Researcher: The target is an HPt domain-containing protein from Sphingomonas, possibly just one domain of it: MAEFEARMAVLRERFAVRARGDAGLVEAHARNGDRSALRDLCHALAGTAGMFGFSALGDAAGAVEDAVDEGVAEVQLQHLVTQLLAEVQRLPQGR

The starting binder is an antibody Fv: VH: QVQLQQSGPELEKPGASVKISCKASGYDFAEYSMNWVKQSHGKSLEWIGLILPLLGIISYNQKFRGKATLTVDKSSSTAYMDLLSLTSEDSAVYFCARTDIFLGDLDYWGSGTPVTVSS VL: DIELTQSPAIMSASPGEKVTMTCSASSSVSYIHWYQQKSGTSPKRWIYDTSNLASGVPGRFSGSGSGNSYSLTISSVEAEDDATYYCQQYNILRATFGSGTKVEIK

Modelled complex:
Amino acid sequence: MAEFEARMAVLRERFAVRARGDAGLVEAHARNGDRSALRDLCHALAGTAGMFGFSALGDAAGAVEDAVDEGVAEVQLQHLVTQLLAEVQRLPQGR
Amino acid sequence: QVQLQQSGPELEKPGASVKISCKASGYDFAEYSMNWVKQSHGKSLEWIGLILPLLGIISYNQKFRGKATLTVDKSSSTAYMDLLSLTSEDSAVYFCARTDIFLGDLDYWGSGTPVTVSS
Amino acid sequence: DIELTQSPAIMSASPGEKVTMTCSASSSVSYIHWYQQKSGTSPKRWIYDTSNLASGVPGRFSGSGSGNSYSLTISSVEAEDDATYYCQQYNILRATFGSGTKVEIK
Repeated sequence: MAEFEARMAVLRERFAVRARGDAGLVEAHARNGDRSALRDLCHALAGTAGMFGFSALGDAAGAVEDAVDEGVAEVQLQHLVTQLLAEVQRLPQGR
Repeated sequence: QVQLQQSGPELEKPGASVKISCKASGYDFAEYSMNWVKQSHGKSLEWIGLILPLLGIISYNQKFRGKATLTVDKSSSTAYMDLLSLTSEDSAVYFCARTDIFLGDLDYWGSGTPVTVSS
Repeated sequence: DIELTQSPAIMSASPGEKVTMTCSASSSVSYIHWYQQKSGTSPKRWIYDTSNLASGVPGRFSGSGSGNSYSLTISSVEAEDDATYYCQQYNILRATFGSGTKVEIK
């Protein structure tokens, strides 16, 4: 295995740990109606997930970010948040 | 035994540029981001930006876009910061500090590089 | 971005006193990290991920909080605790420091 790929595997694992930690914050922001904080967190997730090979997670985070920017109804936003949390659960090495 | 060795003090005139360095040892330089932090005399810490050598990921505090430029030389495990168009407001101590790009705690710090911009 | 407001800016304490300082975020964050800086030196990581003490940090220090509000507590201050304490947040790729709390031990 190339040295680059070994280093990328380490970074992907660290990303997954952080994203699972952030899942609780995603839920809290959504529950508290803090749409600005939810948007900012999802922007950061969307901006980084694709770099490390987690495009489905990145797309789900981007969808939440877009929904906040567009002012969609609470039911629709909660559906997108649920999809994002499901993508976090699919990350490898969940503890 | 992580060590971050920073270059020495700089004295410059307004309008000049300066390049300061941070040589890392004791860890895999490519896997950790290098951060730069400004501390003006009597003031708090300001985060300038970070660079992750493995992928060339760079992120700047918007306040420092156009002022600071971050680069690395992976072969020498050295991070650099260029400060452009110096003014007296750039006089400060500049620290490098390492972090995991996802966890974000600055676990090892350099000793700081004083930069003084004279009148 | 997220602004961190630390209170108080300056405080005095006598040895043995309990002190608590706060770090308030403009939006909820996942974690807060704390740094101790003594005059003329580099900051040191002190508390990370809200409540974990860095190696070598005395047990009299603790960190707590969630959402927008975090604190650092020293249960019984000692002379060596004379320093400035900074909080820091990190949203992936972007960090912000608080303004600091200077603790003066009399």

Where do they meet?

Modeller: On a largely helical face. The heavy chain (HC) covers a hydrophobic patch including F4, L11, F15 and F52, along with R7 and R14. The light chain (LC) reaches R18 and A44. Binder residues carry HC or LC and are numbered sequentially along each chain; the rest are the target's. Every structure and binding effect here is computed, with nothing measured.

Researcher: Call the best design so far the template. True or false: LC N91→D would boost affinity.

Modeller: False; predicted affinity goes down. In CDR-L3, the asparagine only grazes D40 and A44. Aspartate hydrogen-bonds to H43, and LC S28 gains a bond to D40, but placing a negative charge near D40 may cost more than these return.

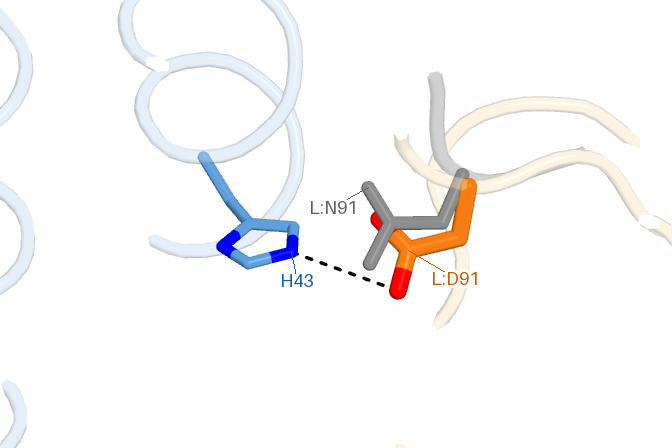
LC N91→D beside H43, with the old side chain gray, the new one orange and target residues blue. Throughout, dashed lines are the polar contacts of just the one model drawn; some don't hold up in repeat predictions, and the text doesn't count them.

Researcher: Is HC A30→L tolerated without loss of affinity?

Modeller: Yes, and predicted affinity even improves. This CDR-H1 position rests against R7 before and after, but leucine probably covers more of the arginine's hydrocarbon stem. This candidate becomes the template.

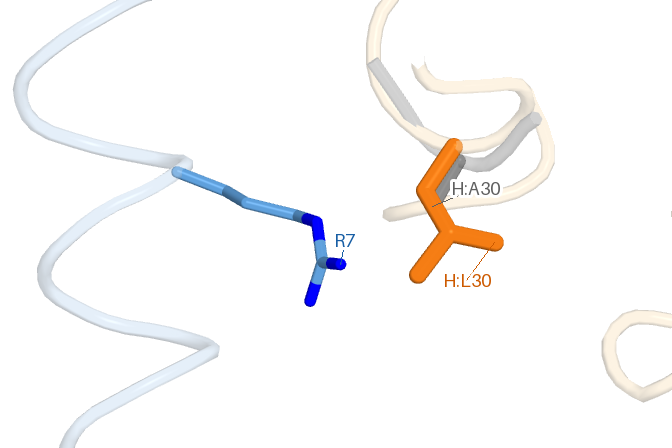
HC A30→L next to R7.

Researcher: I'm thinking about LC N91→Q. Worth it?

Modeller: Probably not; binding is predicted to fall. In the current template, the asparagine hydrogen-bonds to D40. Glutamine gives that up and merely brushes R18, while HC L54 loses L11. The longer side chain seems to misplace the amide.

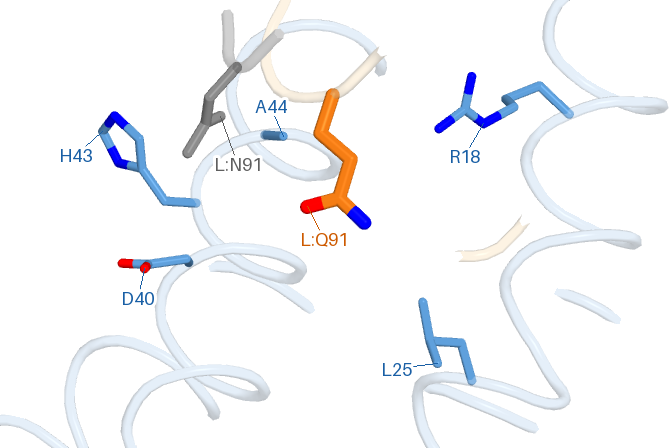
LC N91→Q with R18, L25, D40, H43 and A44.

Researcher: True or false: HC L52→F would strengthen binding.

Modeller: True, modelled affinity goes up. Leucine in CDR-H2 hardly reaches L11, whereas the ring settles against it, plausibly filling the hydrophobic patch better. HC L54 loses L11 and M8, and HC L55 loses M8. In exchange, HC I101 meets target F52, LC I92 meets M51, and LC N91 bonds to the D40 backbone. The template now carries both HC L30 and HC F52.

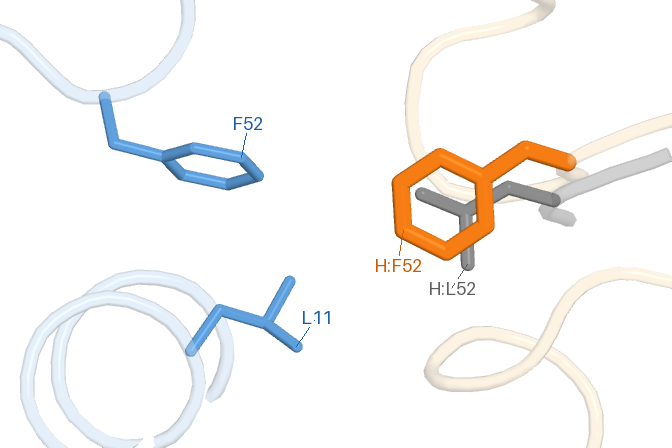
HC L52→F with the target's L11 and F52.

Researcher: Can the binder take HC T99→L without losing affinity?

Modeller: No, the predicted loss is large. Neither residue makes lasting contact with the target, yet HC E31 loses its salt bridge and backbone hydrogen bond to R14, and HC L103 leaves R18. Threonine may help shape CDR-H3 from within, though the contacts don't establish that.

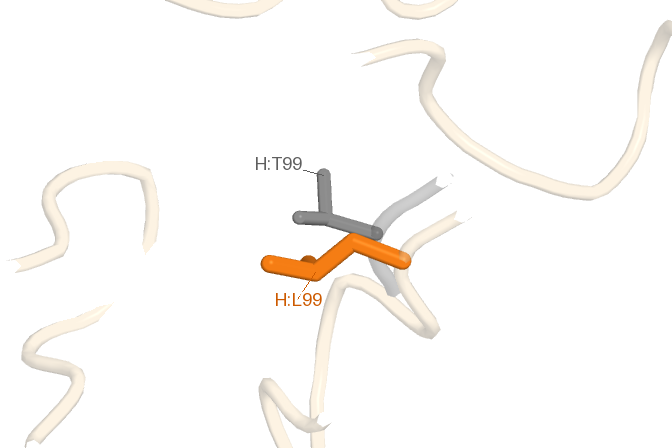
HC T99→L, with no target residue close enough to draw.

Researcher: Would LC Y31→N be worth making?

Modeller: Probably not; binding is expected to drop sharply. This CDR-L1 tyrosine lies against R18 and L25 and hydrogen-bonds to D22. Asparagine keeps none of that, presumably being too short. The binder shifts, and HC E31 trades its hold on R14 for a salt bridge with R7.

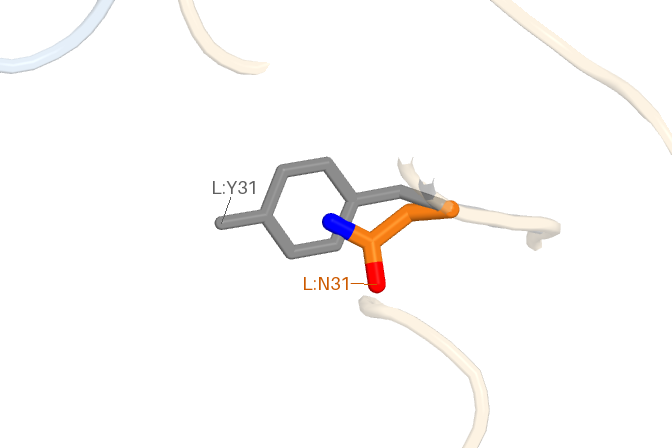
LC Y31→N, with the old binder laid onto the new pose and no target residue near enough to show.

Researcher: True or false: LC D49→G would raise affinity.

Modeller: False; computed affinity falls steeply. The CDR-L2 aspartate forms a salt bridge with R18, which glycine cannot replace. The pose moves and HC E31 again leaves R14 for R7. LC Y31 picks up a hydrogen bond to R18, apparently a poor substitute for the charge pair.

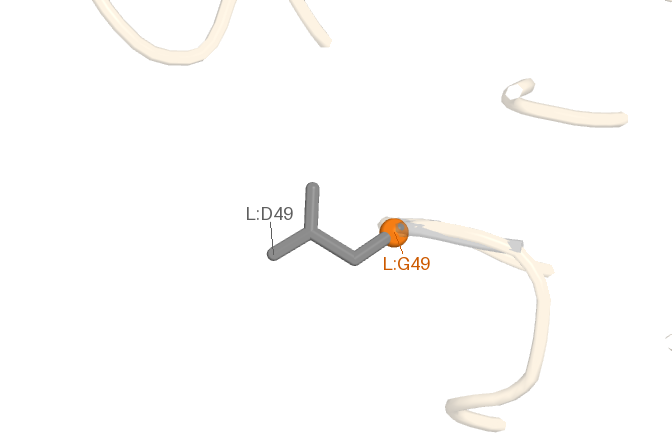
LC D49→G, with the old binder overlaid on the new pose and no target residue within drawing range.

Researcher: Is LC S28→R tolerated?

Modeller: No, much of the predicted affinity is lost. Serine in CDR-L1 nestles against S36 and A37; arginine retains only A37. LC S30 loses its hydrogen bond to H29, and LC N91 its bonds to D40. A bulky, charged side chain may keep the light chain from seating closely.

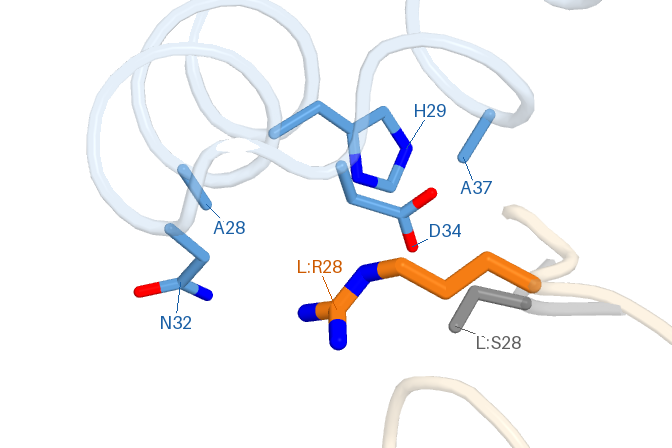
LC S28→R near A28, H29, N32, D34 and A37, with the old binder laid onto the new pose.

Researcher: What about HC L54→A? Worth it?

Modeller: Probably not; a large fall in binding is predicted. This CDR-H2 leucine leans on F4 and R7, while alanine scarcely reaches F4. The binder repositions, bringing HC L55 against M8 and L11, but HC D28 and HC E31 lose their packing with R7, and the HC E31 salt bridge to R14 breaks. Leucine's bulk probably steadies this end of the interface.

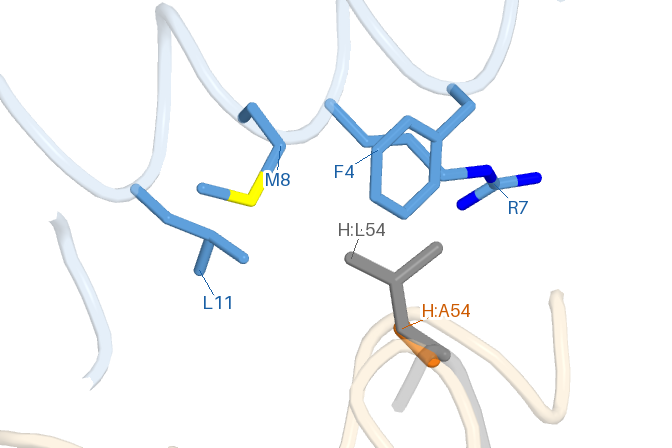
HC L54→A with F4, R7, M8 and L11.

Researcher: True or false: LC S28→D would improve affinity.

Modeller: False; modelled affinity goes far down. Aspartate leaves serine's place by S36 and A37 and ends up against L25. The pose changes, and HC E31 lets go of R14. Nearby D34 and D40 might repel an acid, but arginine also fares badly, so the sign of the charge can't be the whole explanation.

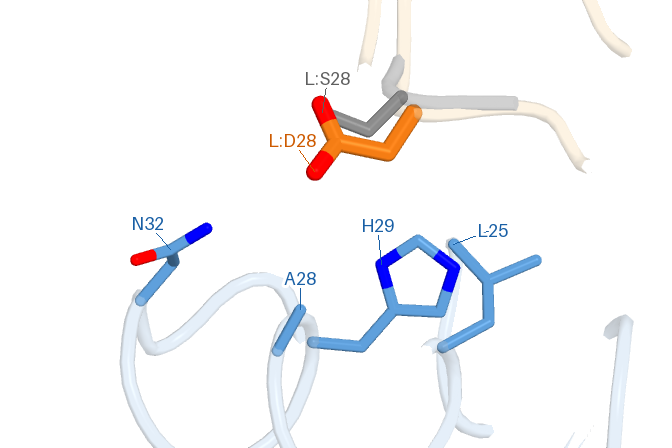
LC S28→D near L25, A28, H29 and N32, with the old binder overlaid on the new pose.

Researcher: Does affinity hold with LC S28→E?

Modeller: No, it is predicted to fall, though less than with aspartate. Glutamate also leaves S36 and A37, and hydrogen-bonds to N32, which may soften the loss. The shifted pose puts LC D1 close to the like-charged D40 and separates HC E31 from R14.

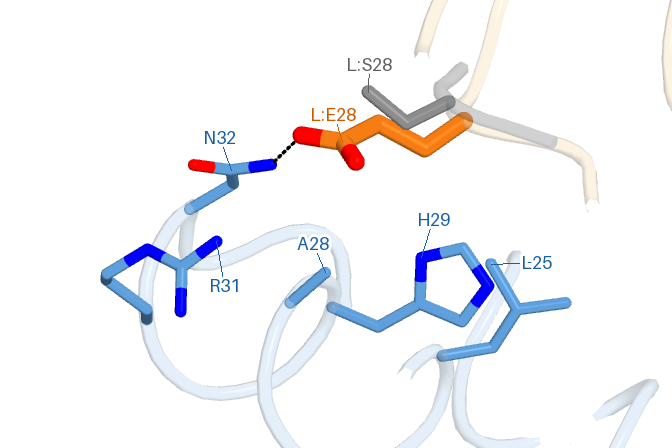
LC S28→E near L25, A28, H29, R31 and N32, with the old binder laid onto the new pose.

Researcher: I'm considering HC Y32→K. Is it worthwhile?

Modeller: Probably not; expect far weaker binding. The CDR-H1 tyrosine lies against R14, whereas lysine finds no stable partner on the target. The binder moves and HC E31 loses R14 too. An aromatic ring suits an arginine neighbour, while another positive charge is likely repelled.

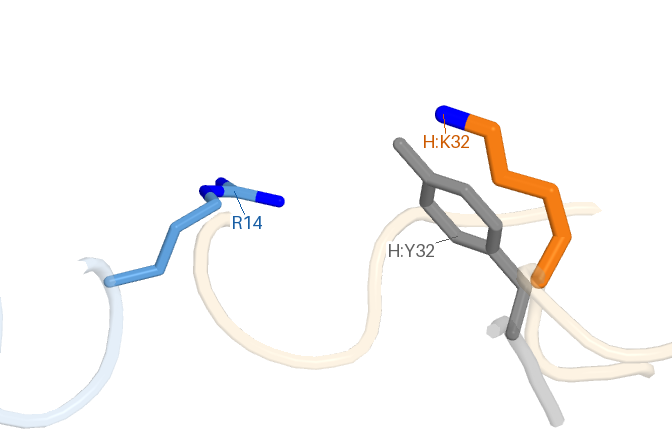
HC Y32→K with R14.

Researcher: True or false: LC Y31→F would tighten binding.

Modeller: False; predicted affinity drops a long way. Phenylalanine keeps the contact with R18 but loses L25 and, lacking a hydroxyl, the bond to D22. The pose slips, and HC E31 switches from R14 to R7. Together with the asparagine candidate, this suggests the position needs both the ring and the polar group at its tip.

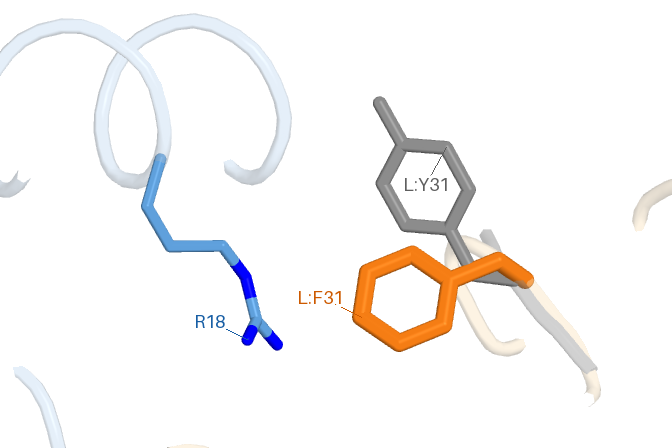
LC Y31→F beside R18, with the old binder overlaid on the new pose.

Researcher: Is the replacement LC S28→G tolerated without loss of affinity?

Modeller: Yes, and computed affinity rises. Where serine sits against S36 and A37, glycine hydrogen-bonds to S36 through its backbone, although LC I92 loses M51. Having no side chain may let the loop fit more closely, consistent with all three larger, charged replacements doing worse. This becomes the template.

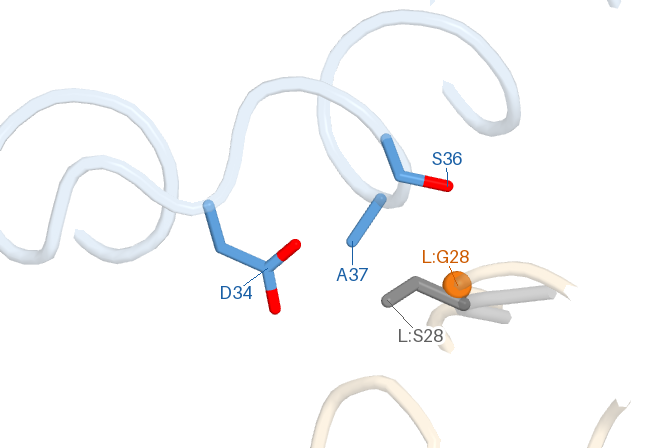
LC S28→G with D34, S36 and A37.

Researcher: And HC D100→W, is that worth it?

Modeller: Probably not; binding is predicted to weaken. Tryptophan in CDR-H3 spreads over L11, R14 and F15, but sacrifices aspartate's salt bridge with R14. HC E31 also loses its bonds to R14, and HC Y32 swaps packing against it for a hydrogen bond. The added hydrophobic contact apparently can't repay the lost charge pairing.

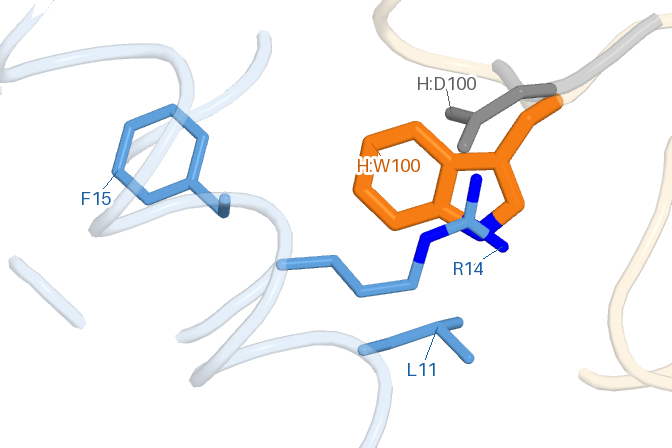
HC D100→W with L11, R14 and F15.

Researcher: Which design comes out best overall?

Modeller: The one combining HC A30→L/L52→F with LC S28→G. It is predicted to bind far better than the start, with a confidently modelled interface: VH: QVQLQQSGPELEKPGASVKISCKASGYDFLEYSMNWVKQSHGKSLEWIGLIFPLLGIISYNQKFRGKATLTVDKSSSTAYMDLLSLTSEDSAVYFCARTDIFLGDLDYWGSGTPVTVSS VL: DIELTQSPAIMSASPGEKVTMTCSASSGVSYIHWYQQKSGTSPKRWIYDTSNLASGVPGRFSGSGSGNSYSLTISSVEAEDDATYYCQQYNILRATFGSGTKVEIK

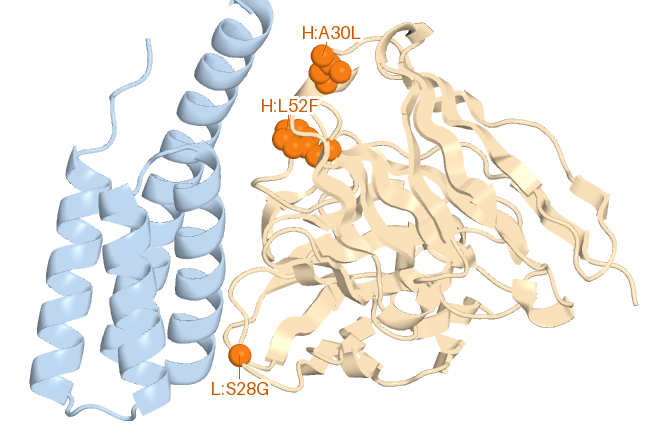
The whole final complex, with the target pale blue, the binder pale orange and side chains that differ from the start as orange spheres.

Researcher: So what does this target want from a binder?

Modeller: The predictions favor acids and aromatic rings around its arginines: HC E31, HC D100 and HC Y32 at R14, and LC D49 and LC Y31 at R18, with the latter's hydroxyl reaching D22. They favor substantial hydrophobic side chains at HC L30, HC F52 and HC L54, against R7, L11 and F4. HC F102 also spans the hydrophobic patch, though no candidate varies it.

Elsewhere, compact residues do best: glycine at LC 28 beside S36, asparagine at LC 91 facing D40, and threonine at HC 99. The predictions argue against larger, charged side chains at LC 28, a positive charge beside R14, and giving up the salt bridges to R14 or R18, even where new contacts appear in their place.